# Engineering a nanobody against the recombinase XerC

The target is the site-specific recombinase XerC from Candidatus Accumulibacter, or possibly one domain of it. The binding site spans several β-strands and nearby loops, with aromatic, aliphatic and charged side chains. The binder is a nanobody of 114 residues.

Target sequence: MAQIKFGKISLQGLALPPAGKRLTVYDTKVPKLALRVTPAGTKTFYVVKRAGTEMAWVKLGAFPEMTVEKAQAEAERILGEFASGANPAEARRTFKAEPTLTKFFTEYGTRHGEKLVVWRDMQQRFRDYLQKPLGDQKLTSITRTMIARALSELEKAGKAPATVKLVRALASGIFGKAIEWGYLESNPAQGVKVAGRTVSRDCAD

Starting nanobody: QVQLVESGGGLVQVGGSLRLSCVVSGSVSLNLFVGWYRQAPGKRREMVADISPEGTTDYAGSVKGRFTISRDNAKKTSYLQMNNVKPEDTGVYYCRLELLEDYWGQGTQVTVSS

A model of the two together, with the target as the first chain:
């Protein structure tokens, strides 16, 4: 990857790529900060960051309207949030509006669960069985397969079928409120099998 | 390891249509620059289309209005829909991912016949 020290003069002086090509250069000060240059002369800042288990680009702004110093500061802020393991909650919520399952479960508790007689049991069941396999996943990213895998691991660990059924019911109830509150359009827990019961549903995987 | 596999190439008649696919594996998302390039015999590899992380598309003038680049992030697949193909569209088509390093597929042959 091509690296230069980012500065107003160095970025203004970049040779434009020929038609059919793009130029990408990286900052030596902030190594994952990139500038992408088109043949038309458009220069756009991006930062390369980890999004879950995968790497992705995040657009920051156009040069020269966004200054080098501002691009470096924003890139460092974004990279620092991931490097520290800090929750990027405060100023960034509107851009990452989708909650994780764990974060949604907190809202679920505040708006609904705390009124239930069995709330303490539900909290313990979430902590014990759902938080590790699914808790860090965004609600919209949780699939039926992921839920089925989490339940299957409980079965392999020797949990009673009644326990596995309660965990599935908890998941279904959480996602049901996610639909009711506008976070989802379908319940990913729907149709997931529980061992030790006849599958009464029309479809099984 | 990031790996790109193109498919969908073959023989197509002038004026016909063909859809190329590029399946991506490894620890990358398609929220990056994805491009399609082609190389005719004796010519340099040239950009045909690309799509930015935010979804903005760009096309070579020679294919604008005829080709469409798209991607499906859930399937980690990029598509190049080629409509109204011409003899000059003949060549090997490569997909490209731009990250910290460039990743290229092995290419798929497209041959336009009259």
């Amino acid at each position: 990857m091509a690296q230069i020290k980012f500065g107003k003069i160095s970025l203004q002086g970049l040779a434009l790529p020929p038609a059919g090509k793009r130029l990408t250069v990286y900052d030596t000060k902030v190594p994952k900060l990139a500038l992408r240059v088109t043949p038309a002369g458009t220069k756009t800042f991006y930062v390369v960051k980890r999004a879950g288990t995968e790497m992705a680009w995040v657009k920051l702004g156009a040069f020269p309207e966004m200054t080098v110093e501002k691009a470096q500061a924003e890139a460092e802020r974004i990279l620092g949030e991931f490097a520290s393991g800090a929750n990027p909650a405060e100023a960034r919520r509107t851009f990452k509006a989708e909650p994780t399952l764990t974060k949604f479960f907190t809202e679920y508790g505040t708006r609904h669960g705390e009124k239930l007689v069995v709330w303490r049991d539900m909290q313990q069941r979430f902590r014990d069985y759902l938080q590790k396999p699914l808790g860090d996943q965004k609600l919209t990213s949780i699939t039926r397969t992921m839920i089925a895998r989490a339940l299957s691991e409980l079965e392999k660990a020797g949990k009673a079928p009644a326990t596995v059924k309660l965990v599935r019911a908890l998941a279904s109830g959480i996602f049901g409120k996610a639909i009711e509150w506008g976070y989802l359009e379908s319940n990913p827990a729907q149709g997931v099998k529980v061992a030790g019961r006849t599958v009464s549903r029309d479809c099984a995987d | 390891q990031v790996q790109l596999v193109e498919s969908g190439g073959g023989l197509v008649q002038v004026g016909g249509s063909l859809r190329l696919s590029c399946v991506v594996s490894g620890s990358v998302s398609l929220n990056l620059f994805v491009g399609w390039y082609r190389q005719a015999p004796g010519k340099r590899r040239e950009m045909v289309a690309d799509i930015s992380p935010e979804g903005t598309t760009d096309y070579a003038g020679s294919v604008k209005g005829r080709f469409t680049i798209s991607r499906d992030n859930a399937k980690k697949t990029s598509y190049l829909q080629m409509n109204n193909v011409k003899p000059e569209d003949t060549g090997v088509y490569y997909c490209r991912l731009e990250l910290l390093e460039d990743y290229w597929g092995q290419g798929t042959q497209v041959t336009v016949s009259s």

Numbering is sequential along each chain and follows no antibody scheme. All structures and effects come from comparing computed models, not from measurements. Each mutant is built on and judged against the working design, the best so far.

## L32A

The binder's L32, in CDR1, packs against the target's W57. Shortening it to alanine is predicted to be harmless. A32 only grazes W57, but binder L99 now packs there, which may compensate. The working design is unchanged.

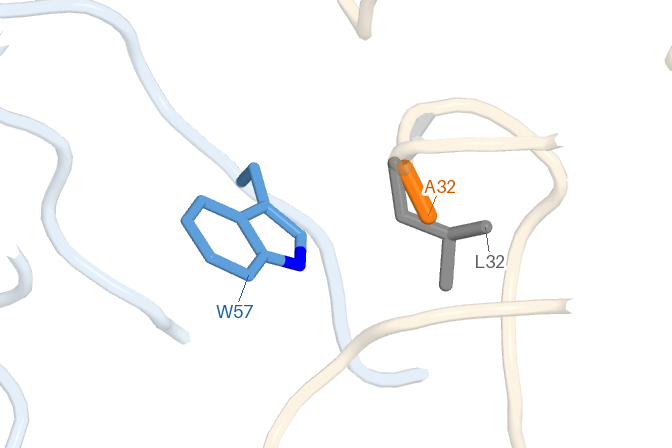
L32A beside target W57, with the old binder overlaid on the new pose, the old side chain gray, the new one orange and target residues blue. The close-ups each come from a single predicted structure, whose polar contacts are dashed; the discussion ignores those that don't recur across predictions.

## F33Q

F33, also in CDR1, lies against target R36, Y46 and W57. Glutamine here is predicted to be harmful, and the mutant has no reliable binding pose. A flexible amide is probably a poor substitute for a flat ring among aromatic and arginine side chains. F33 stays.

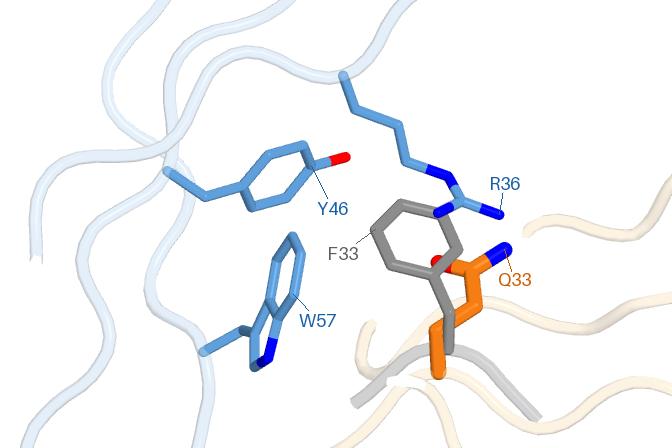
F33Q overlaid on the earlier pose, with target R36, Y46 and W57.

## S27G

S27 in CDR1 makes a backbone hydrogen bond to target M55. The change to glycine is predicted to be harmless, but offers no gain and is not kept. G27 merely brushes target T53, E54 and M55, suggesting that this one bond is dispensable.

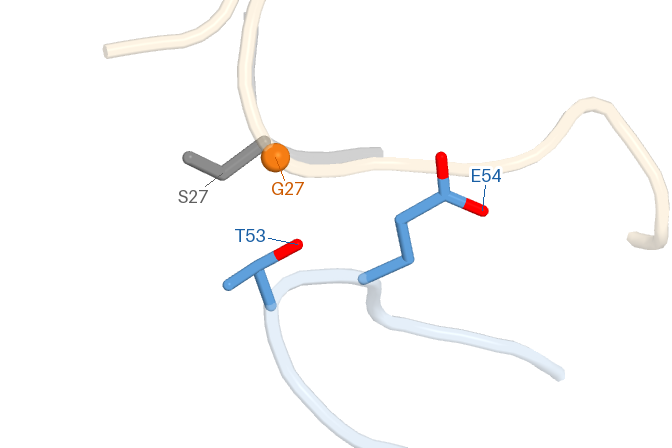
S27G near target T53 and E54.

## P53D

P53 in CDR2 rests on target Y46 and W57. Aspartate is predicted to be harmful, leaving the pose uncertain, so proline remains. The mutation puts a charge against two aromatic rings and loosens the backbone, either of which could be costly.

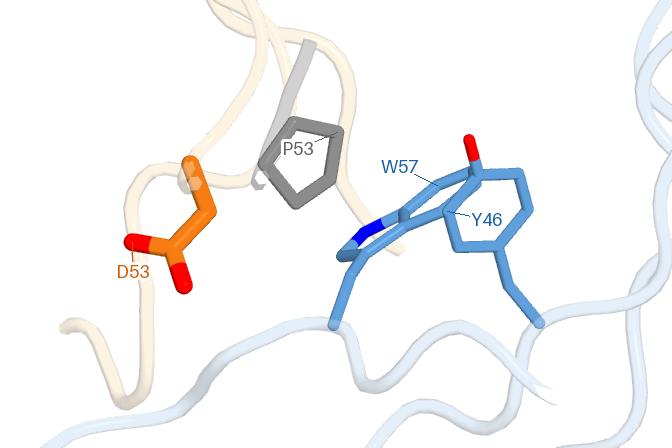
P53D overlaid on the earlier pose, with target Y46 and W57.

## S29N

S29 in CDR1 touches target E54 and hydrogen-bonds to the backbone of M55. The prediction for asparagine is a harmless change. N29 gives up the bonds to M55 but touches and hydrogen-bonds to target E54, apparently an even trade. Serine is retained.

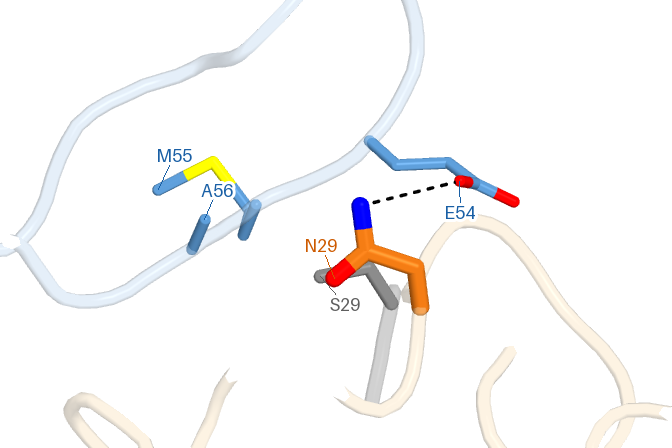
S29N with target E54, M55 and A56.

## L32A/V34T/L100M

In CDR1, L32 packs on target W57, while V34 has no consistent target contact. L100 in CDR3 meets target M1, Y26 and V48. Together the three mutations are predicted to be helpful, and this mutant becomes the working design.

A32 again only grazes W57, T34 makes no lasting contact, and M100 keeps leucine's partners. Binder L99 adds packing on target A56 and W57, while S29 loses one bond to M55. Because L32A alone is neutral, the gain probably needs at least one of the other mutations, but their shares cannot be separated.

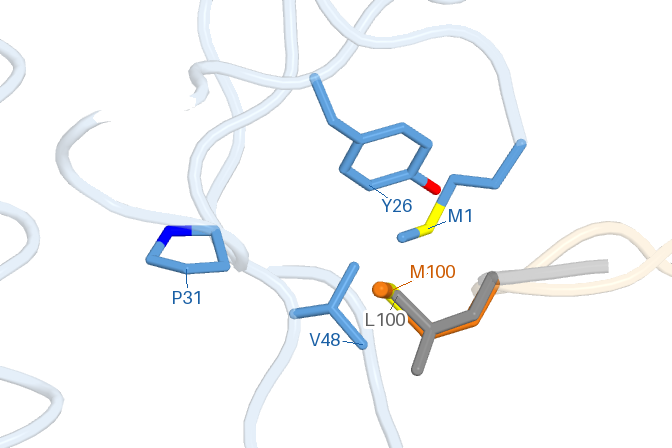
L100M with target M1, Y26, P31 and V48.

## E98K

E98 in CDR3 forms a salt bridge with target R36, a hydrogen bond to T24 and a backbone hydrogen bond to W57. Reversing its charge is predicted to be harmful. K98 keeps only the backbone bond, and its positive charge is likely unwelcome near R36. The glutamate stays.

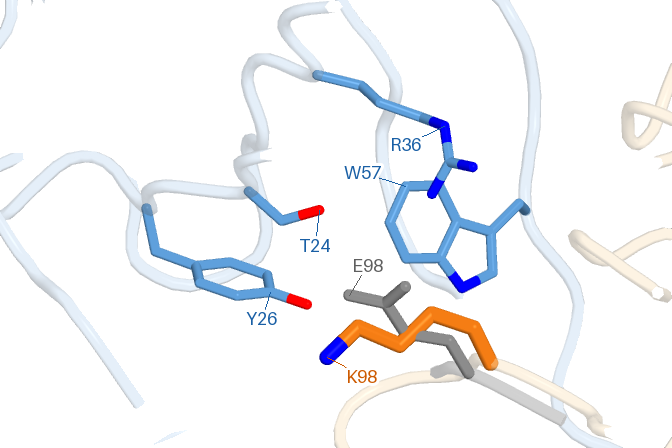
E98K with target T24, Y26, R36 and W57.

## N31M/E54W/E98V

N31 in CDR1 bonds backbone to backbone with target W57. The binder's E54, in CDR2, hydrogen-bonds to target Y46 and pairs with K59, while E98 engages T24, R36 and W57. Replacing all three is predicted to be very harmful, and the mutant is discarded. No dependable pose emerges. Losing two salt bridges is a plausible cause, though no single mutation can be blamed.

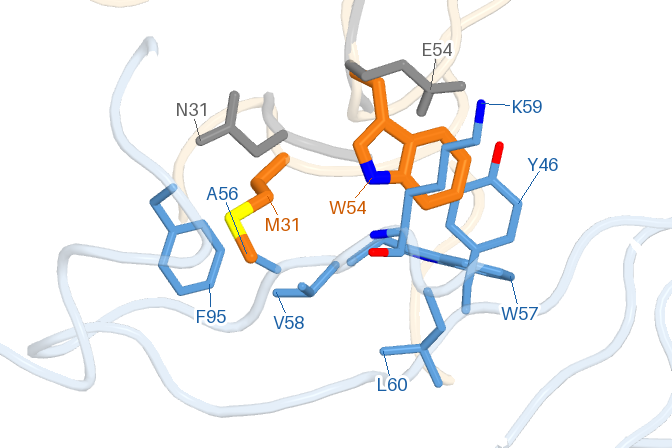
E54W and N31M overlaid on the earlier pose, with target Y46, A56, W57, V58, K59, L60 and F95.

## S27M/N31S/E98G

S27 and N31 make backbone bonds to target M55 and W57, respectively, and E98 pairs with R36. This combination is predicted to be severely harmful and is dropped. The pose is again unresolved. Glycine removes the charge at 98 and may make CDR3 too flexible, but the CDR1 mutations could also contribute.

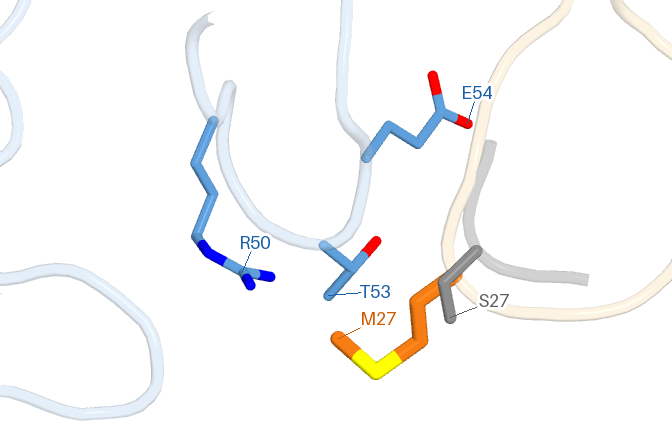
S27M with target R50, T53 and E54.

## D50Y

In the working design, D50 of CDR2 forms a salt bridge with target R36. Tyrosine is predicted to be harmless here. Y50 instead packs against target R22 and hydrogen-bonds to it, which seems to offset the lost bridge. With no net gain, D50 remains.

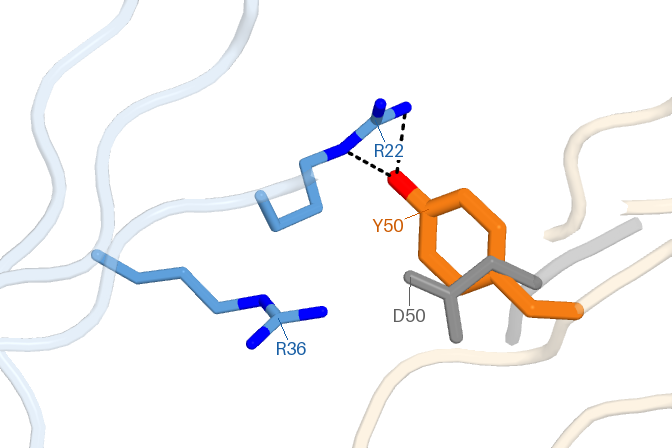
D50Y with target R22 and R36.

## L99F

L99 in CDR3 packs against target M55, A56 and W57, and its backbone hydrogen-bonds to Y26. Enlarging it to phenylalanine is predicted to be helpful, and the mutation joins the working design.

F99 preserves these contacts and reaches target V48, which binder M100 gives up. Binder S29 also regains its lost bond to M55. The broader ring probably fills this hydrophobic patch more completely.

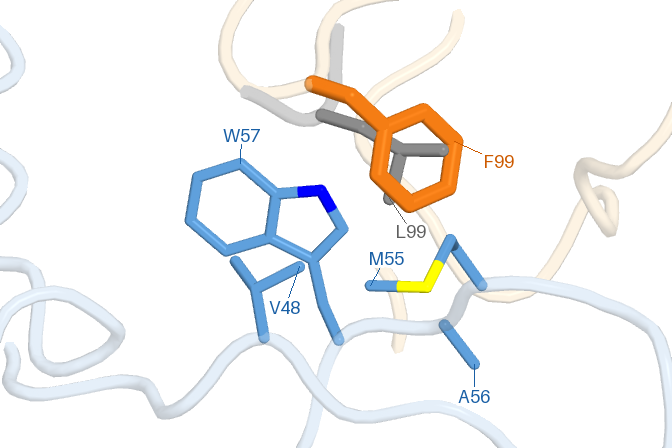
L99F with target V48, M55, A56 and W57.

## G26Y/S27H/N31F

Within CDR1, G26 only brushes target E54, while S27 and N31 bond to the backbone of M55 and W57. Installing three aromatic side chains is predicted to be very harmful, so none is kept. No convincing pose is found. Their combined bulk may distort the loop and disrupt its backbone pairing.

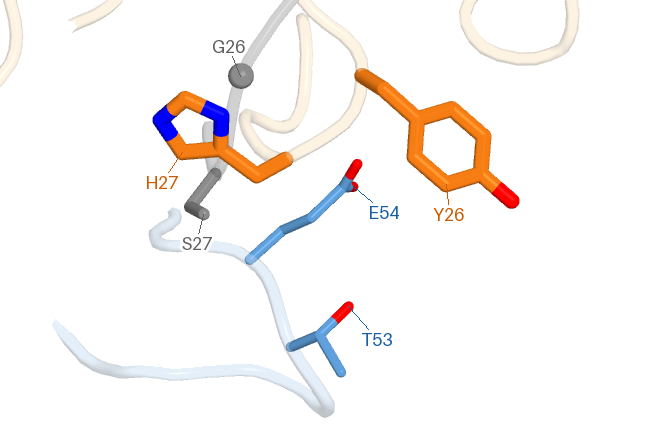
S27H and G26Y overlaid on the earlier pose, with target T53 and E54.

## S27R

S27, with its backbone bond to target M55, now becomes arginine. The mutation is predicted to be harmless and is not adopted. R27 keeps the same bond. Since both glycine and arginine are tolerated, the side chain here appears to matter little.

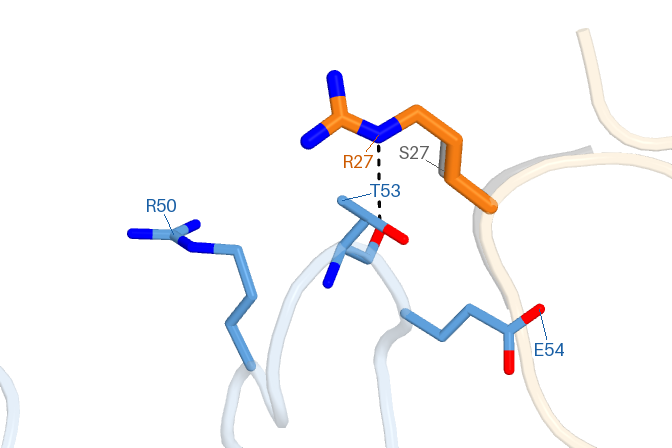
S27R with target R50, T53 and E54.

## P53W

Tryptophan replaces the proline that rests on target Y46 and W57. It is predicted to be strongly harmful, giving no trustworthy pose, and P53 stays. Taken with P53D, this suggests that hydrophobicity is not enough: the position seems to need proline's compact shape or rigid backbone.

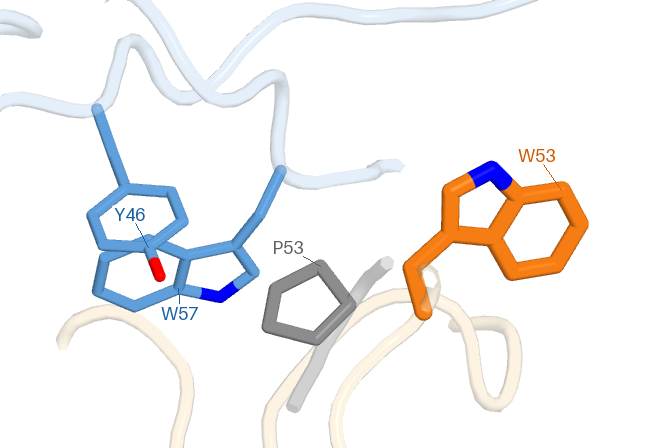
P53W overlaid on the earlier pose, with target Y46 and W57.

## F33L

F33, which contacts target R36, Y46 and W57, is exchanged for leucine. Though conservative, the mutation is predicted to be very harmful and is rejected. L33 still touches R36 and W57 but loses Y46. Binder S29 drops a bond to M55, and M100 recovers target V48. Alongside F33Q, the result points to a need for the aromatic ring's flat face and reach.

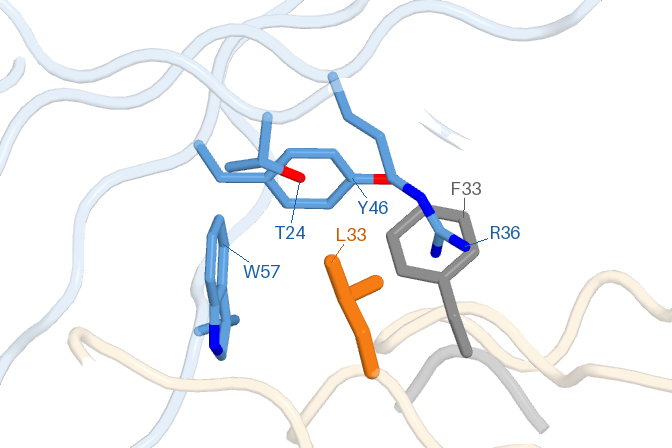
F33L with target T24, R36, Y46 and W57.

## S52D/D58L/E98Q

In CDR2, S52 grazes target Y46 and D58 forms a salt bridge with R22. E98 bonds to target T24, R36 and W57. The triple mutation is predicted to be severely harmful and is set aside.

D52 takes up a salt bridge with R22, while L58 packs on target G20, K21 and R22. Q98 keeps the backbone bond to W57 but loses T24 and holds R36 by only a hydrogen bond. Losing that charge pair would fit the E98K result, although it is not isolated here.

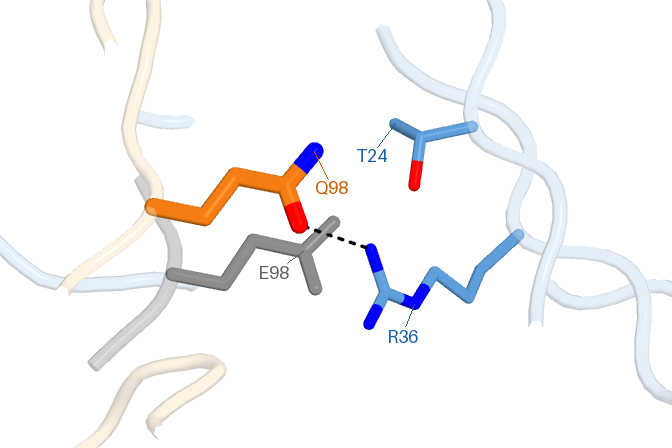
E98Q with target T24 and R36.

## S52T

S52, in slight contact with target Y46, gains a methyl group as threonine. This is predicted to be helpful, and the mutant becomes the working design.

T52 also only grazes Y46, so its own contacts do not explain the gain. Elsewhere, binder S29 loses its packing on target E54 and one bond to M55, and binder R44 no longer lies close to the like-charged target K21. Relieving that repulsion may help, but the poorly performing S52D/D58L/E98Q relieves it too.

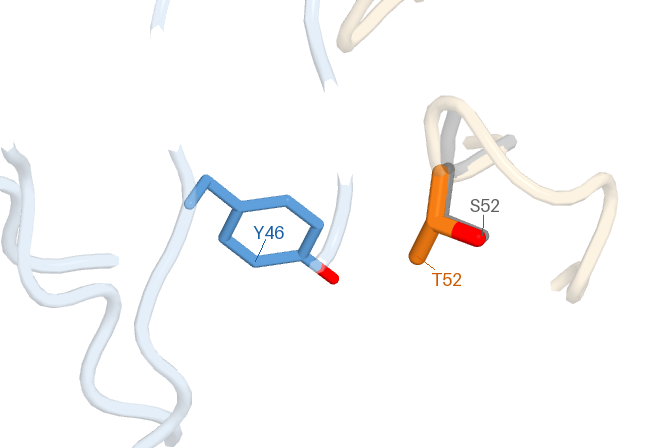
S52T beside target Y46, with the old binder overlaid on the new pose.

## The resulting design

The best design carries L32A/V34T/S52T/L99F/L100M. Its predicted interface is confident and far better than that of the starting nanobody.

Final sequence: QVQLVESGGGLVQVGGSLRLSCVVSGSVSLNAFTGWYRQAPGKRREMVADITPEGTTDYAGSVKGRFTISRDNAKKTSYLQMNNVKPEDTGVYYCRLEFMEDYWGQGTQVTVSS

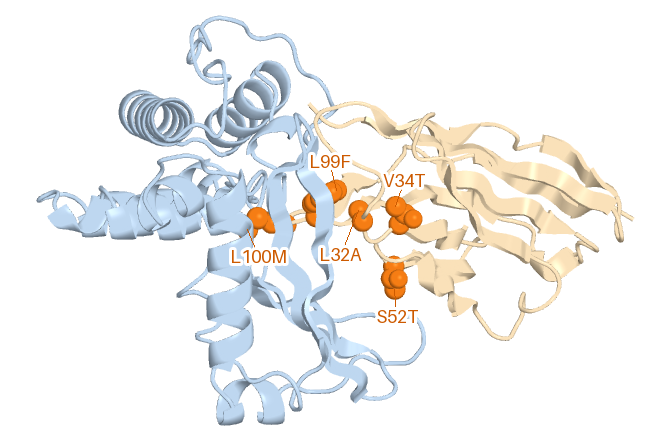
The final complex, with the target pale blue, the binder pale orange and the side chains that differ from the start as orange spheres.

## What this target wants from a binder

The predictions favor close nonpolar packing around target Y46 and W57, with an aromatic ring at binder position 33 and proline at 53. In CDR3, phenylalanine at 99 covers target V48, M55, A56 and W57, while a hydrophobic residue at 100 meets M1 and Y26.

They also favor acidic partners for the target's basic residues. The clearest case is binder E98 with target R36. Binder E54 pairs with K59 and D58 with R22, though neither is tested alone, and position 50 accepts aspartate or tyrosine.

CDR1 binds the backbone of target M55 and W57 through positions 27, 29 and 31. Positions 27, 29 and 32 tolerate the single changes tried, whereas 31 is changed only in harmful combinations. Threonine is preferred to serine at 52, for unclear reasons.

The changes to avoid, by these predictions, are removing the ring at 33, placing charge or bulk at 53, losing the negative charge at 98, and crowding CDR1 with several large side chains at once.